Researcher: The target is the antitoxin SocA-like Panacea domain-containing protein from Corynebacterium diphtheriae.

Target sequence: MISIHDVAARVLELHPSCDKMKLYKLCYFSQGWHLAWTGRPLFNEELQAWKYGAVSPTLRQASELRADDDRRVTQIWSGDSSQLTDYERSVVDTVVSFYGDLGSFHLSDLSHGFAWSTVRGDLPPDASCSDVIPHSLIRREFVENAWGEAPTPNAPERLPSMALDSLEQAADDVAAENAETLRLLAFI

Starting minibinder: SLREFLEELVEDVRAEKKSHPDIDEDALRDVTAYHLVKVFKNAGVKMSAEEIEEMADQIIEKL

Co-folded model of the target and the binder:
């Protein structure tokens, strides 16, 4: 299992000298979309419901080591982007491509979604909170984001959609195809 | 065709379950629902959340 620090290292390769808040939120979105696309976490480090959004305490601490200034980060020394598989890298790259040009406070507002708010419950907006956001809530939030009207990133290509042409050539029963299609579309 | 897209989705979900047999069933259902939404949106078909959830349940039953 890769670490959130390995993910952060990849983010910084794509978006050098990143605002710390942007780094945290791109890691959150990488986890959220990986959960929605695969059902499995990208990393196992806890994300906590801090007042500014979902944050990993260990990543925050790492981002402050050898920092160039108080708000920016150029490297996560405990991370190694070569640990990502090709698929994991494509997830991070897709997320950074989609969200990377948004401002850090805009990304923070986007990360105050269903999972974060459920964990905080009735806490005042400025209250400190270190409660863990469960993977199941994060997954559900990002699945539901795909149902909405706002644009969202597309999952990276997966095996084996190439078999589609073969199935079309073998399919000979137009009546069964139409009946099954109508049944699925009718949702009864 | 839409049937062919749905059959491919069933095979993709089946392959994911084989690759990760420890995956939680609620997680697999959520992943299935996600891909259904993208298929129908790409086809220009409007679907309610209830319709997507019912179809995801039917796909999971076929695994």
């Amino acid at each position: 299992m890769i670490s959130i620090h390995d993910v952060a290292a990849r983010v910084l390769e794509l978006h050098p000298s990143c605002d710390k808040m942007k780094l945290y939120k791109l890691c959150y979105f990488s986890q959220g979309w990986h959960l929605a696309w695969t059902g499995r976490p990208l990393f196992n480090e806890e994300l906590q419901a801090w007042k500014y959004g979902a944050v990993s305490p260990t990543l925050r601490q790492a981002s402050e080591l050898r920092a160039d200034d108080d708000r920016r980060v150029t490297q996560i020394w405990s991370g190694d982007s070569s640990q990502l598989t090709d698929y994991e890298r494509s997830v991070v790259d897709t997320v950074v491509s989609f969200y990377g040009d948004l401002g850090s406070f805009h990304l923070s507002d986007l990360s105050h979604g269903f999972a974060w708010s459920t964990v905080r419950g009735d806490l005042p907006p400025d209250a400190s909170c270190s409660d863990v956001i469960p993977h199941s809530l994060i997954r559900r939030e990002f699945v539901e984001n795909a149902w909405g009207e706002a644009p969202t990133p597309n999952a990276p290509e997966r095996l084996p959609s190439m078999a589609l042409d073969s199935l079309e050539q073998a399919a000979d029963d137009v009546a069964a195809e139409n009946a099954e299609t109508l049944r699925l579309l009718a949702f009864i | 065709s839409l049937r062919e897209f749905l059959e491919e989705l069933v095979e993709d979900v089946r392959a994911e379950k084989k690759s990760h047999p420890d995956i939680d069933e609620d997680a697999l259902r959520d992943v299935t629902a996600y891909h259904l939404v993208k298929v129908f949106k790409n086809a220009g078909v409007k679907m309610s959340a209830e319709e997507i959830e019912e179809m995801a349940d039917q796909i999971i039953e076929k695994l």

Modeller: All structures and binding effects discussed here are computed predictions, not experimental findings.

Researcher: Is the binder mutation Y34I a gain, a loss or neutral for binding?

Modeller: A predicted loss. Y34, on binder helix 2, lies against target W33, W37, V143 and A146 and hydrogen-bonds to W37. With isoleucine, no reliable bound arrangement emerges. A short, branched side chain probably cannot replace the ring and its hydroxyl. The starting design remains the current lead.

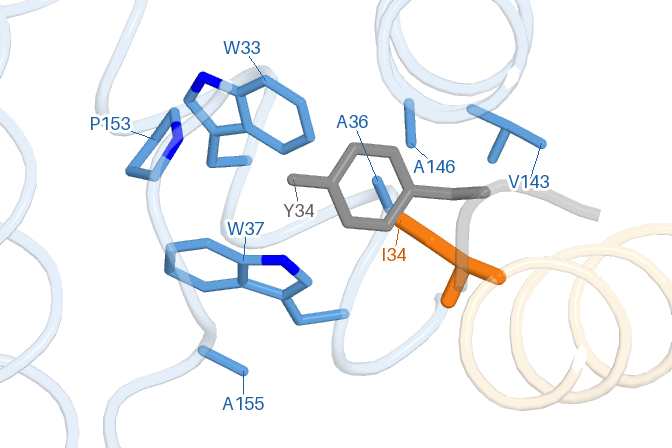
Y34I near target W33, W37, V143 and A146, with the old side chain gray, the new one orange and target residues blue. Here and below, any dashes link polar atoms that lie close in one sampled model; some don't hold up in repeat predictions, and the text doesn't count them.

Researcher: How do A27Q and E53Y together affect recognition of the target?

Modeller: Predicted recognition suffers. On helix 2, Q27 keeps alanine's contacts with target G39 and R139 and adds a hydrogen bond to the G39 backbone. On helix 3, Y53 touches and hydrogen-bonds to target R140, but gives up glutamate's salt bridge to it and the contact with target W147. Binder E16 also loses its salt bridge to target R158. Lost charge pairing may be the cost, though this design cannot separate the mutations.

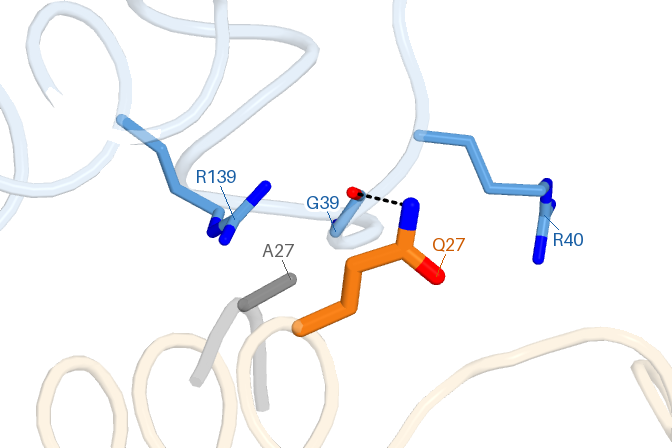
A27Q beside target G39, R40 and R139.

Researcher: Where does K38T land relative to the current lead?

Modeller: On par in the predictions, so it is not kept. K38, on helix 2, hydrogen-bonds to target N154, whereas threonine makes no lasting contact. The binder shifts, and its D12 meets target L159. Either the hydrogen bond contributes little or the new contact offsets its loss.

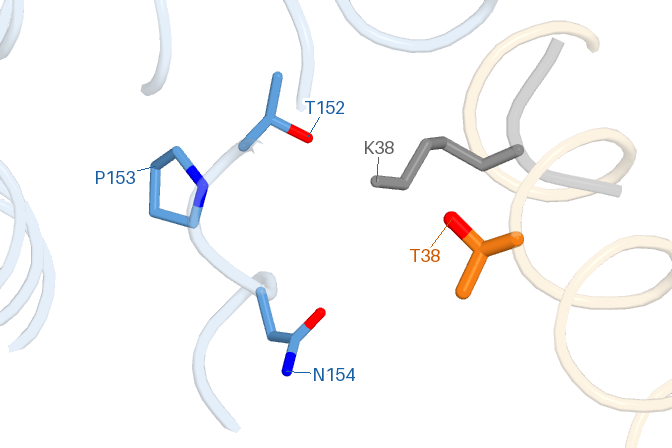
K38T beside target T152, P153 and N154.

Researcher: With E11A and K62N, does the design bind more tightly or more loosely?

Modeller: More tightly, by prediction, and it becomes the current lead. Neither position 11 on helix 1 nor position 62 on helix 3 steadily touches the target, before or after. Elsewhere, binder L2 gains contact with target V174 and binder D12 with target L159, while binder E16 loses its salt bridge to target R158. These contacts do not clearly explain the gain, and neither mutation can take sole credit.

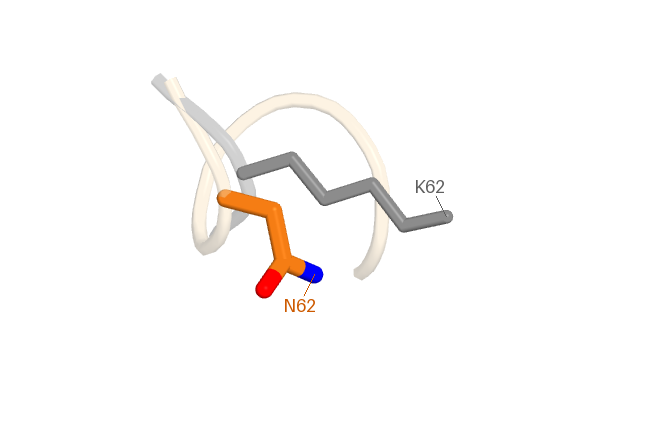
K62N, with the old binder laid onto the new pose and no target residue close enough to draw.

Researcher: Does V31Y make this a weaker binder?

Modeller: Yes, it is predicted to be much weaker. V31, on helix 2, rests against target W37 and T38. Tyrosine touches the same residues, but the binder moves, its I23 leaving target G39 and its I52 meeting target W147. The site seems too snug to take a large ring without displacing the binder.

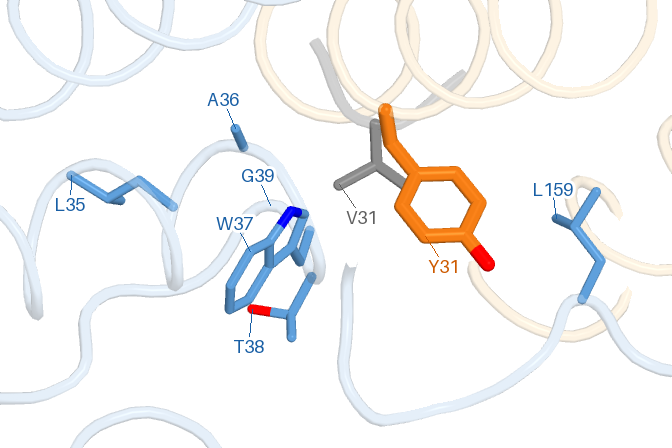
V31Y near target W37, T38 and G39.

Researcher: Suppose someone swaps in A49L and I52L. Is that an upgrade?

Modeller: No, a predicted downgrade. Both sit on helix 3. Position 49 trades target W147 for E144, while L52 settles against W147, which isoleucine only grazes. The binder shifts: its F40, K41 and M47 engage that tryptophan, but its I23, A27 and V31 lose target G39, R139 and W37, respectively. Gathering around W147 may pull the other end of the interface away.

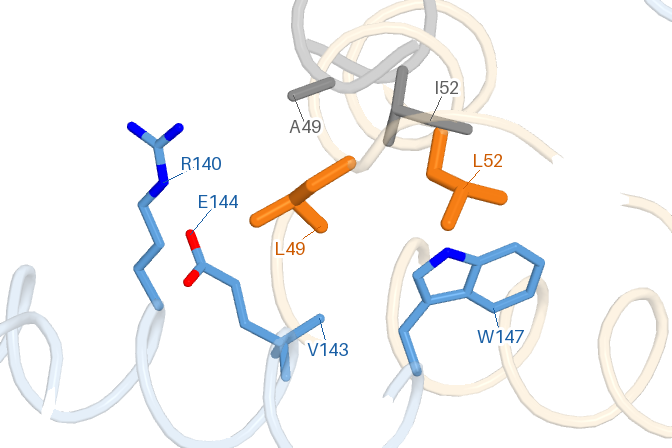
A49L and I52L near target R140, V143, E144 and W147.

Researcher: How would you label E53Y alone: gain, loss or neutral?

Modeller: A computed loss. Tyrosine keeps the helix 3 contact with target W147 but cannot form glutamate's salt bridge to target R140. The binder repositions, its Y34 gaining target V143 and its I23 losing target G39. Both designs containing Y53 fare worse, which suggests that the negative charge matters here.

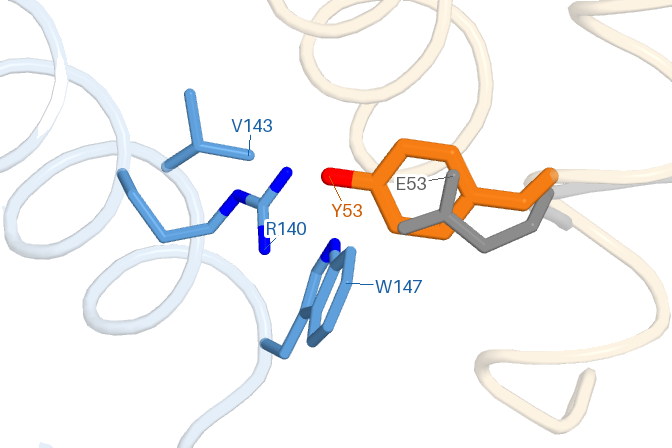
E53Y near target R140, V143 and W147, with the old binder laid onto the new pose.

Researcher: What does A49L alone do to recognition?

Modeller: Modelled recognition improves, making this the current lead. Leucine keeps alanine's contact with target W147 and also reaches target E144, plausibly covering more surface. The backbone of binder M47 gains a hydrogen bond to W147, although binder E53 leaves that ring and binder I23 leaves target G39. The comparison points to I52L as the liability in the earlier pair, at least alongside L49.

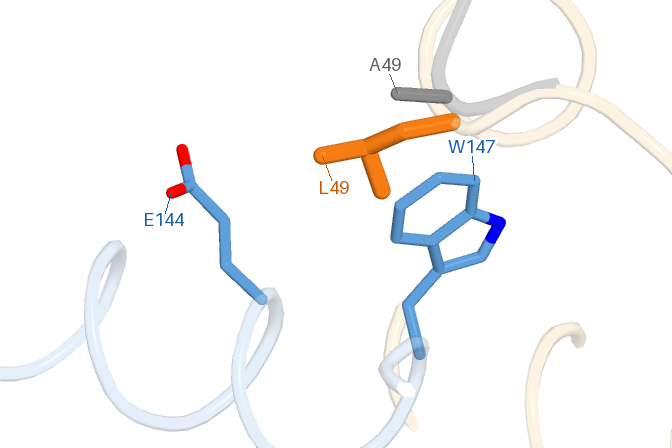
A49L beside target E144 and W147, with the old binder laid onto the new pose.

Researcher: Where does a design with H35K and L49K stand against the current lead?

Modeller: About level in predicted binding, so neither is kept. On helix 2, H35 has no stable target contact in the current lead, while K35 hydrogen-bonds to the backbone of target R158. K49 stays against target W147 and forms a salt bridge with E144, but approaches the target's positive R140. Binder M47 loses its hydrogen bond, while binder Y34 and I52 gain target V143 and W147, respectively. The gains and costs may cancel.

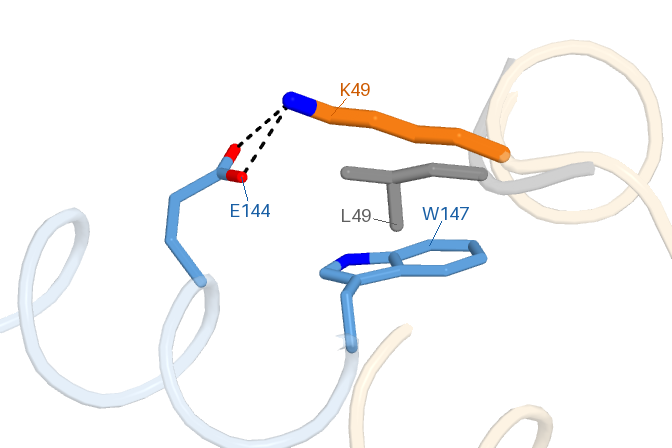
L49K beside target E144 and W147, with the old binder laid onto the new pose.

Researcher: Do A11D and A27Y weaken binding?

Modeller: Yes, severely in the predictions, with no dependable placement on the target. A27 sits against target G39, where a helix closely approaching the target's backbone may leave little room for tyrosine. A11 has no steady target contact, but aspartate favors helices less than alanine and could unsettle helix 1. Either or both could be responsible.

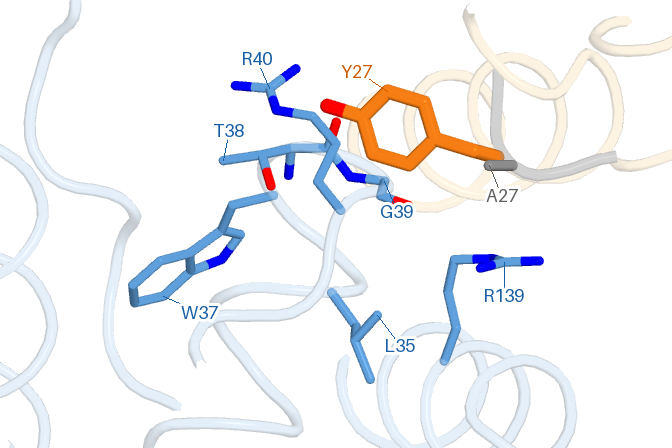
A27Y near target G39, R40 and R139, with the variant laid onto the earlier design's pose.

Researcher: Would swapping in Y34L be an upgrade?

Modeller: No, a downgrade is expected. In the current lead, Y34 contacts target W37 and A146 and hydrogen-bonds to W37. Leucine nestles against target A36, W37 and V143 but cannot make that bond. Binder H20 gains a hydrogen bond to target R40, apparently without compensating. As with isoleucine, being hydrophobic seems insufficient here.

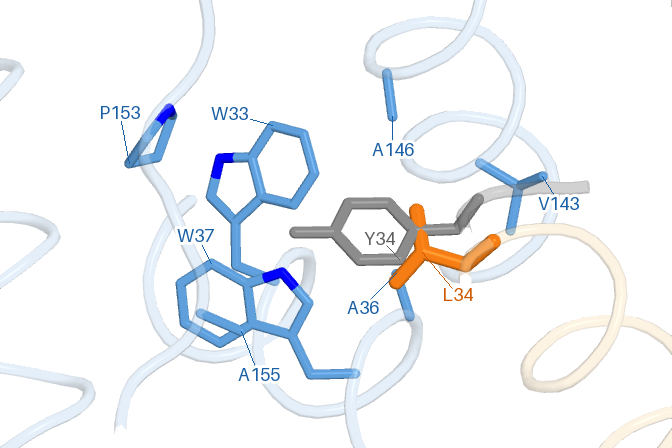
Y34L among target A36, W37, V143 and A146.

Researcher: Is V10A with I59E a gain, a loss or neutral?

Modeller: A large predicted loss. Neither position 10 on helix 1 nor position 59 on helix 3 holds a target contact in either design. Shrinking one hydrophobic side chain and making another charged may disrupt the binder's own core. Binder M47 and M55 lose their respective contacts with target W147 and L185, although binder H20, I23 and K41 gain contacts.

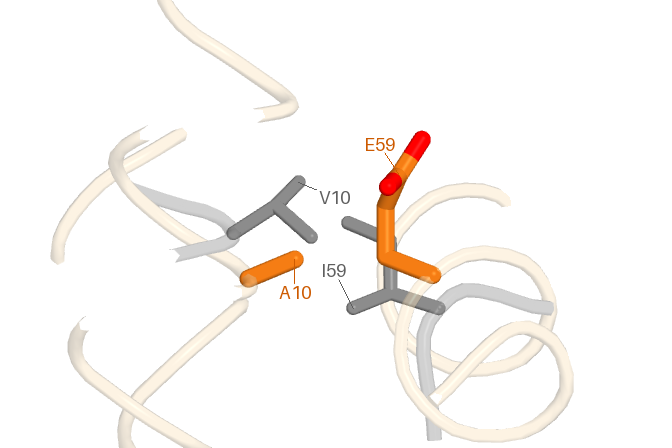
V10A and I59E, with the old binder laid onto the new pose and no target residue close enough to draw.

Researcher: Can you help me understand how V37I affects recognition?

Modeller: Recognition is predicted to improve, and this becomes the current lead. On helix 2, both valine and isoleucine lie against target A146 and W147. Isoleucine keeps the branched shape and adds a carbon, which may fill this nonpolar patch more fully. Binder H20 also gains a hydrogen bond to target R40.

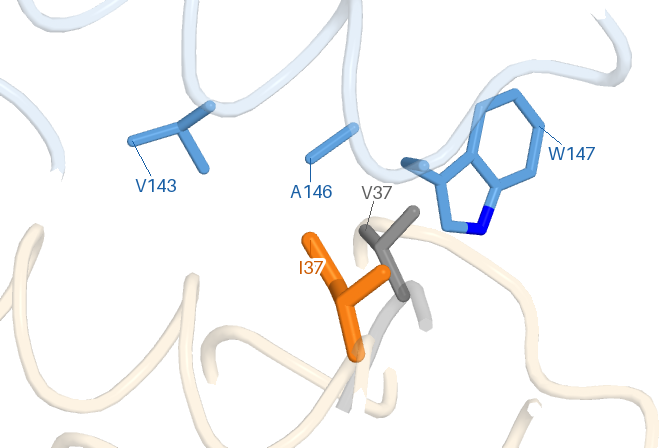
V37I beside target V143, A146 and W147.

Researcher: Where does F40Y fall relative to the current lead?

Modeller: On par as modelled, so it is not adopted. Binder F40, on helix 2, has no persistent target contact. Tyrosine reaches target V174 and T181, and binder R3 meets target L184. These additions may be too peripheral to matter.

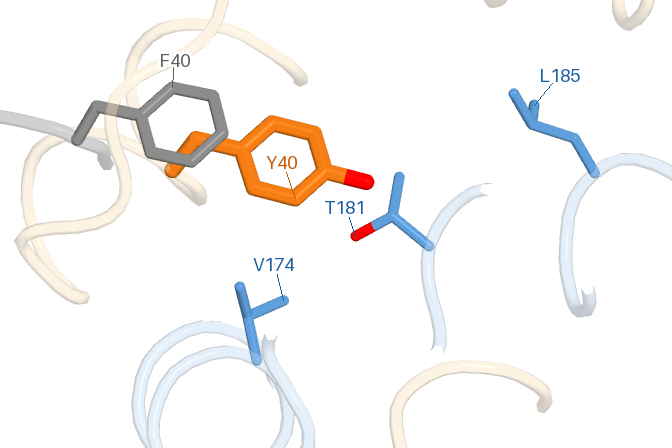
F40Y near target V174, T181 and L185.

Researcher: Does the D26E design bind more tightly or more loosely?

Modeller: Neither; computed binding is about the same, and the current lead stays. D26, on helix 2, only brushes target R139. The longer glutamate forms a salt bridge with target R140, but binder H20 loses its hydrogen bond to target R40. Surface salt bridges compete with water, which may limit the benefit.

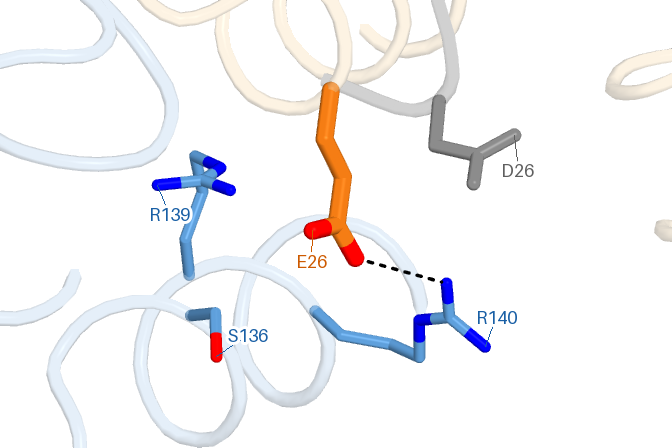
D26E near target S136, R139 and R140.

Researcher: Does A15Q make the binder weaker?

Modeller: No, predicted binding is essentially unchanged, and the mutation is left out. Neither side chain at this helix 1 position steadily engages the target, so glutamine probably just faces solvent.

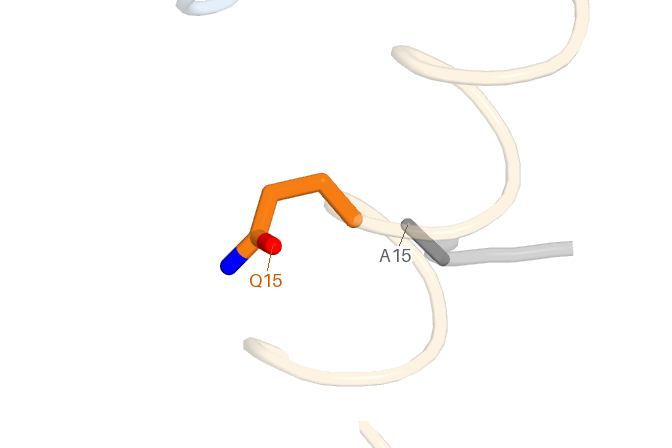
A15Q, with no target residue close enough to draw.

Researcher: Suppose L49K goes in by itself. Is that an upgrade?

Modeller: No, a modelled downgrade. Lysine keeps target W147 and replaces leucine's packing against target E144 with a salt bridge. However, the binder shifts, losing its M47 hydrogen bond to W147 and its E53 salt bridge to target R140. New contacts from binder Y34, H35 and I52 apparently fall short of compensating. H35K may offset this cost in the earlier pair, though that design also lacks V37I.

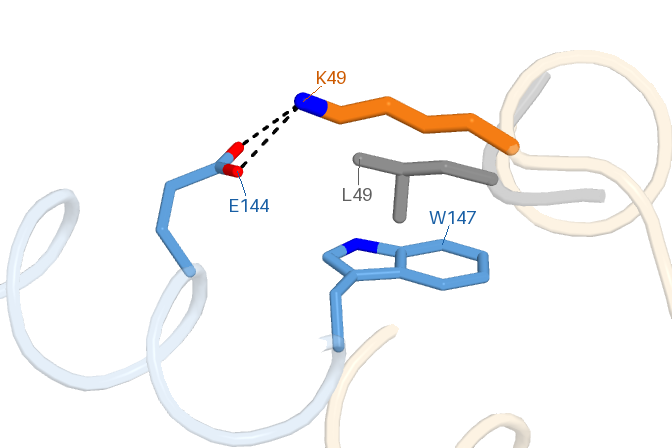
L49K near target E144 and W147, with the old binder laid onto the new pose.

Researcher: Which label fits Y34R: gain, loss or neutral?

Modeller: A large predicted loss. Tyrosine's hydrogen bond to target W37 and packing against W37 and A146 give way to a complex with no trustworthy arrangement. Arginine can donate hydrogen bonds, but its charge probably suits this largely nonpolar site poorly.

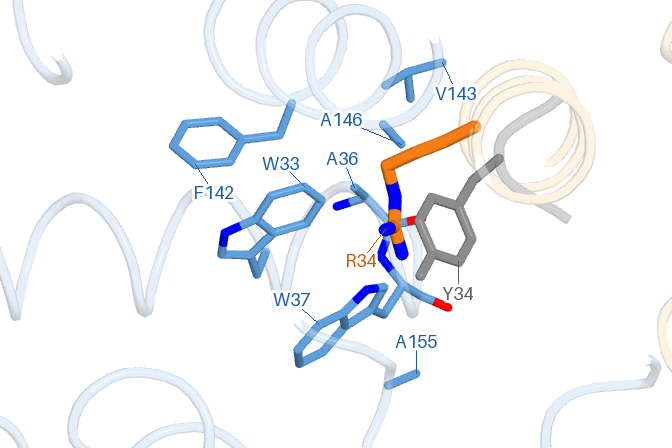
Y34R near target W33, W37, V143 and A146, with the variant laid onto the earlier design's pose.

Researcher: Which design is best overall?

Modeller: The one carrying E11A, V37I, A49L and K62N. It is predicted to bind far better than the start, with a confidently modelled interface.

Final sequence: SLREFLEELVADVRAEKKSHPDIDEDALRDVTAYHLIKVFKNAGVKMSLEEIEEMADQIIENL

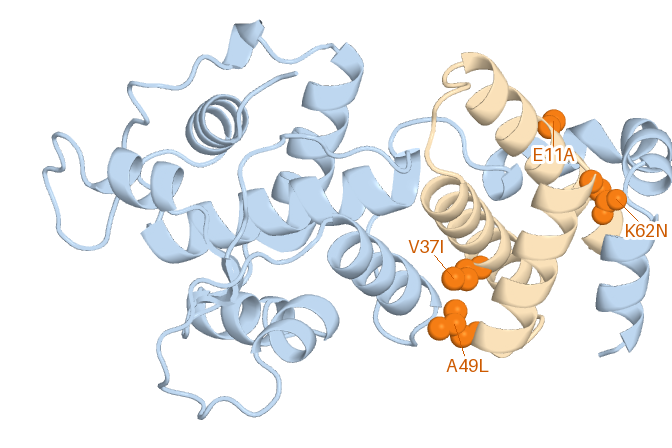
The final complex, with the target pale blue, the binder pale orange and side chains that differ from the start as orange spheres.

Researcher: What does this target want from a binder?

Modeller: The predictions favor a closely fitted nonpolar center. On binder helix 2, that means tyrosine at 34 to pack and hydrogen-bond with target W37, compact valine at 31 against target W37 and T38, and isoleucine at 37 against target A146 and W147. On helix 3, they favor leucine at 49 against target E144 and W147, and glutamate at 53 to pair with target R140.

Around that center, the favored design keeps a small alanine at 27 beside target G39. Binder E16 and D30 pair with target R40 and R139, and binder K41 and M47 make hydrogen bonds at or beside target W147, though no mutation tests those polar residues directly.

The predictions argue against replacing binder Y34, putting a bulky ring at 31, exchanging E53 for tyrosine, or introducing lysine alone at 49. Paired mutations suggest, less certainly, keeping 27 small, isoleucine at 52, and the hydrophobic side chains at 10 and 59 intact. Extra contacts at the edges bring little predicted benefit, whereas modest nonpolar enlargement at 37 and 49 is favored.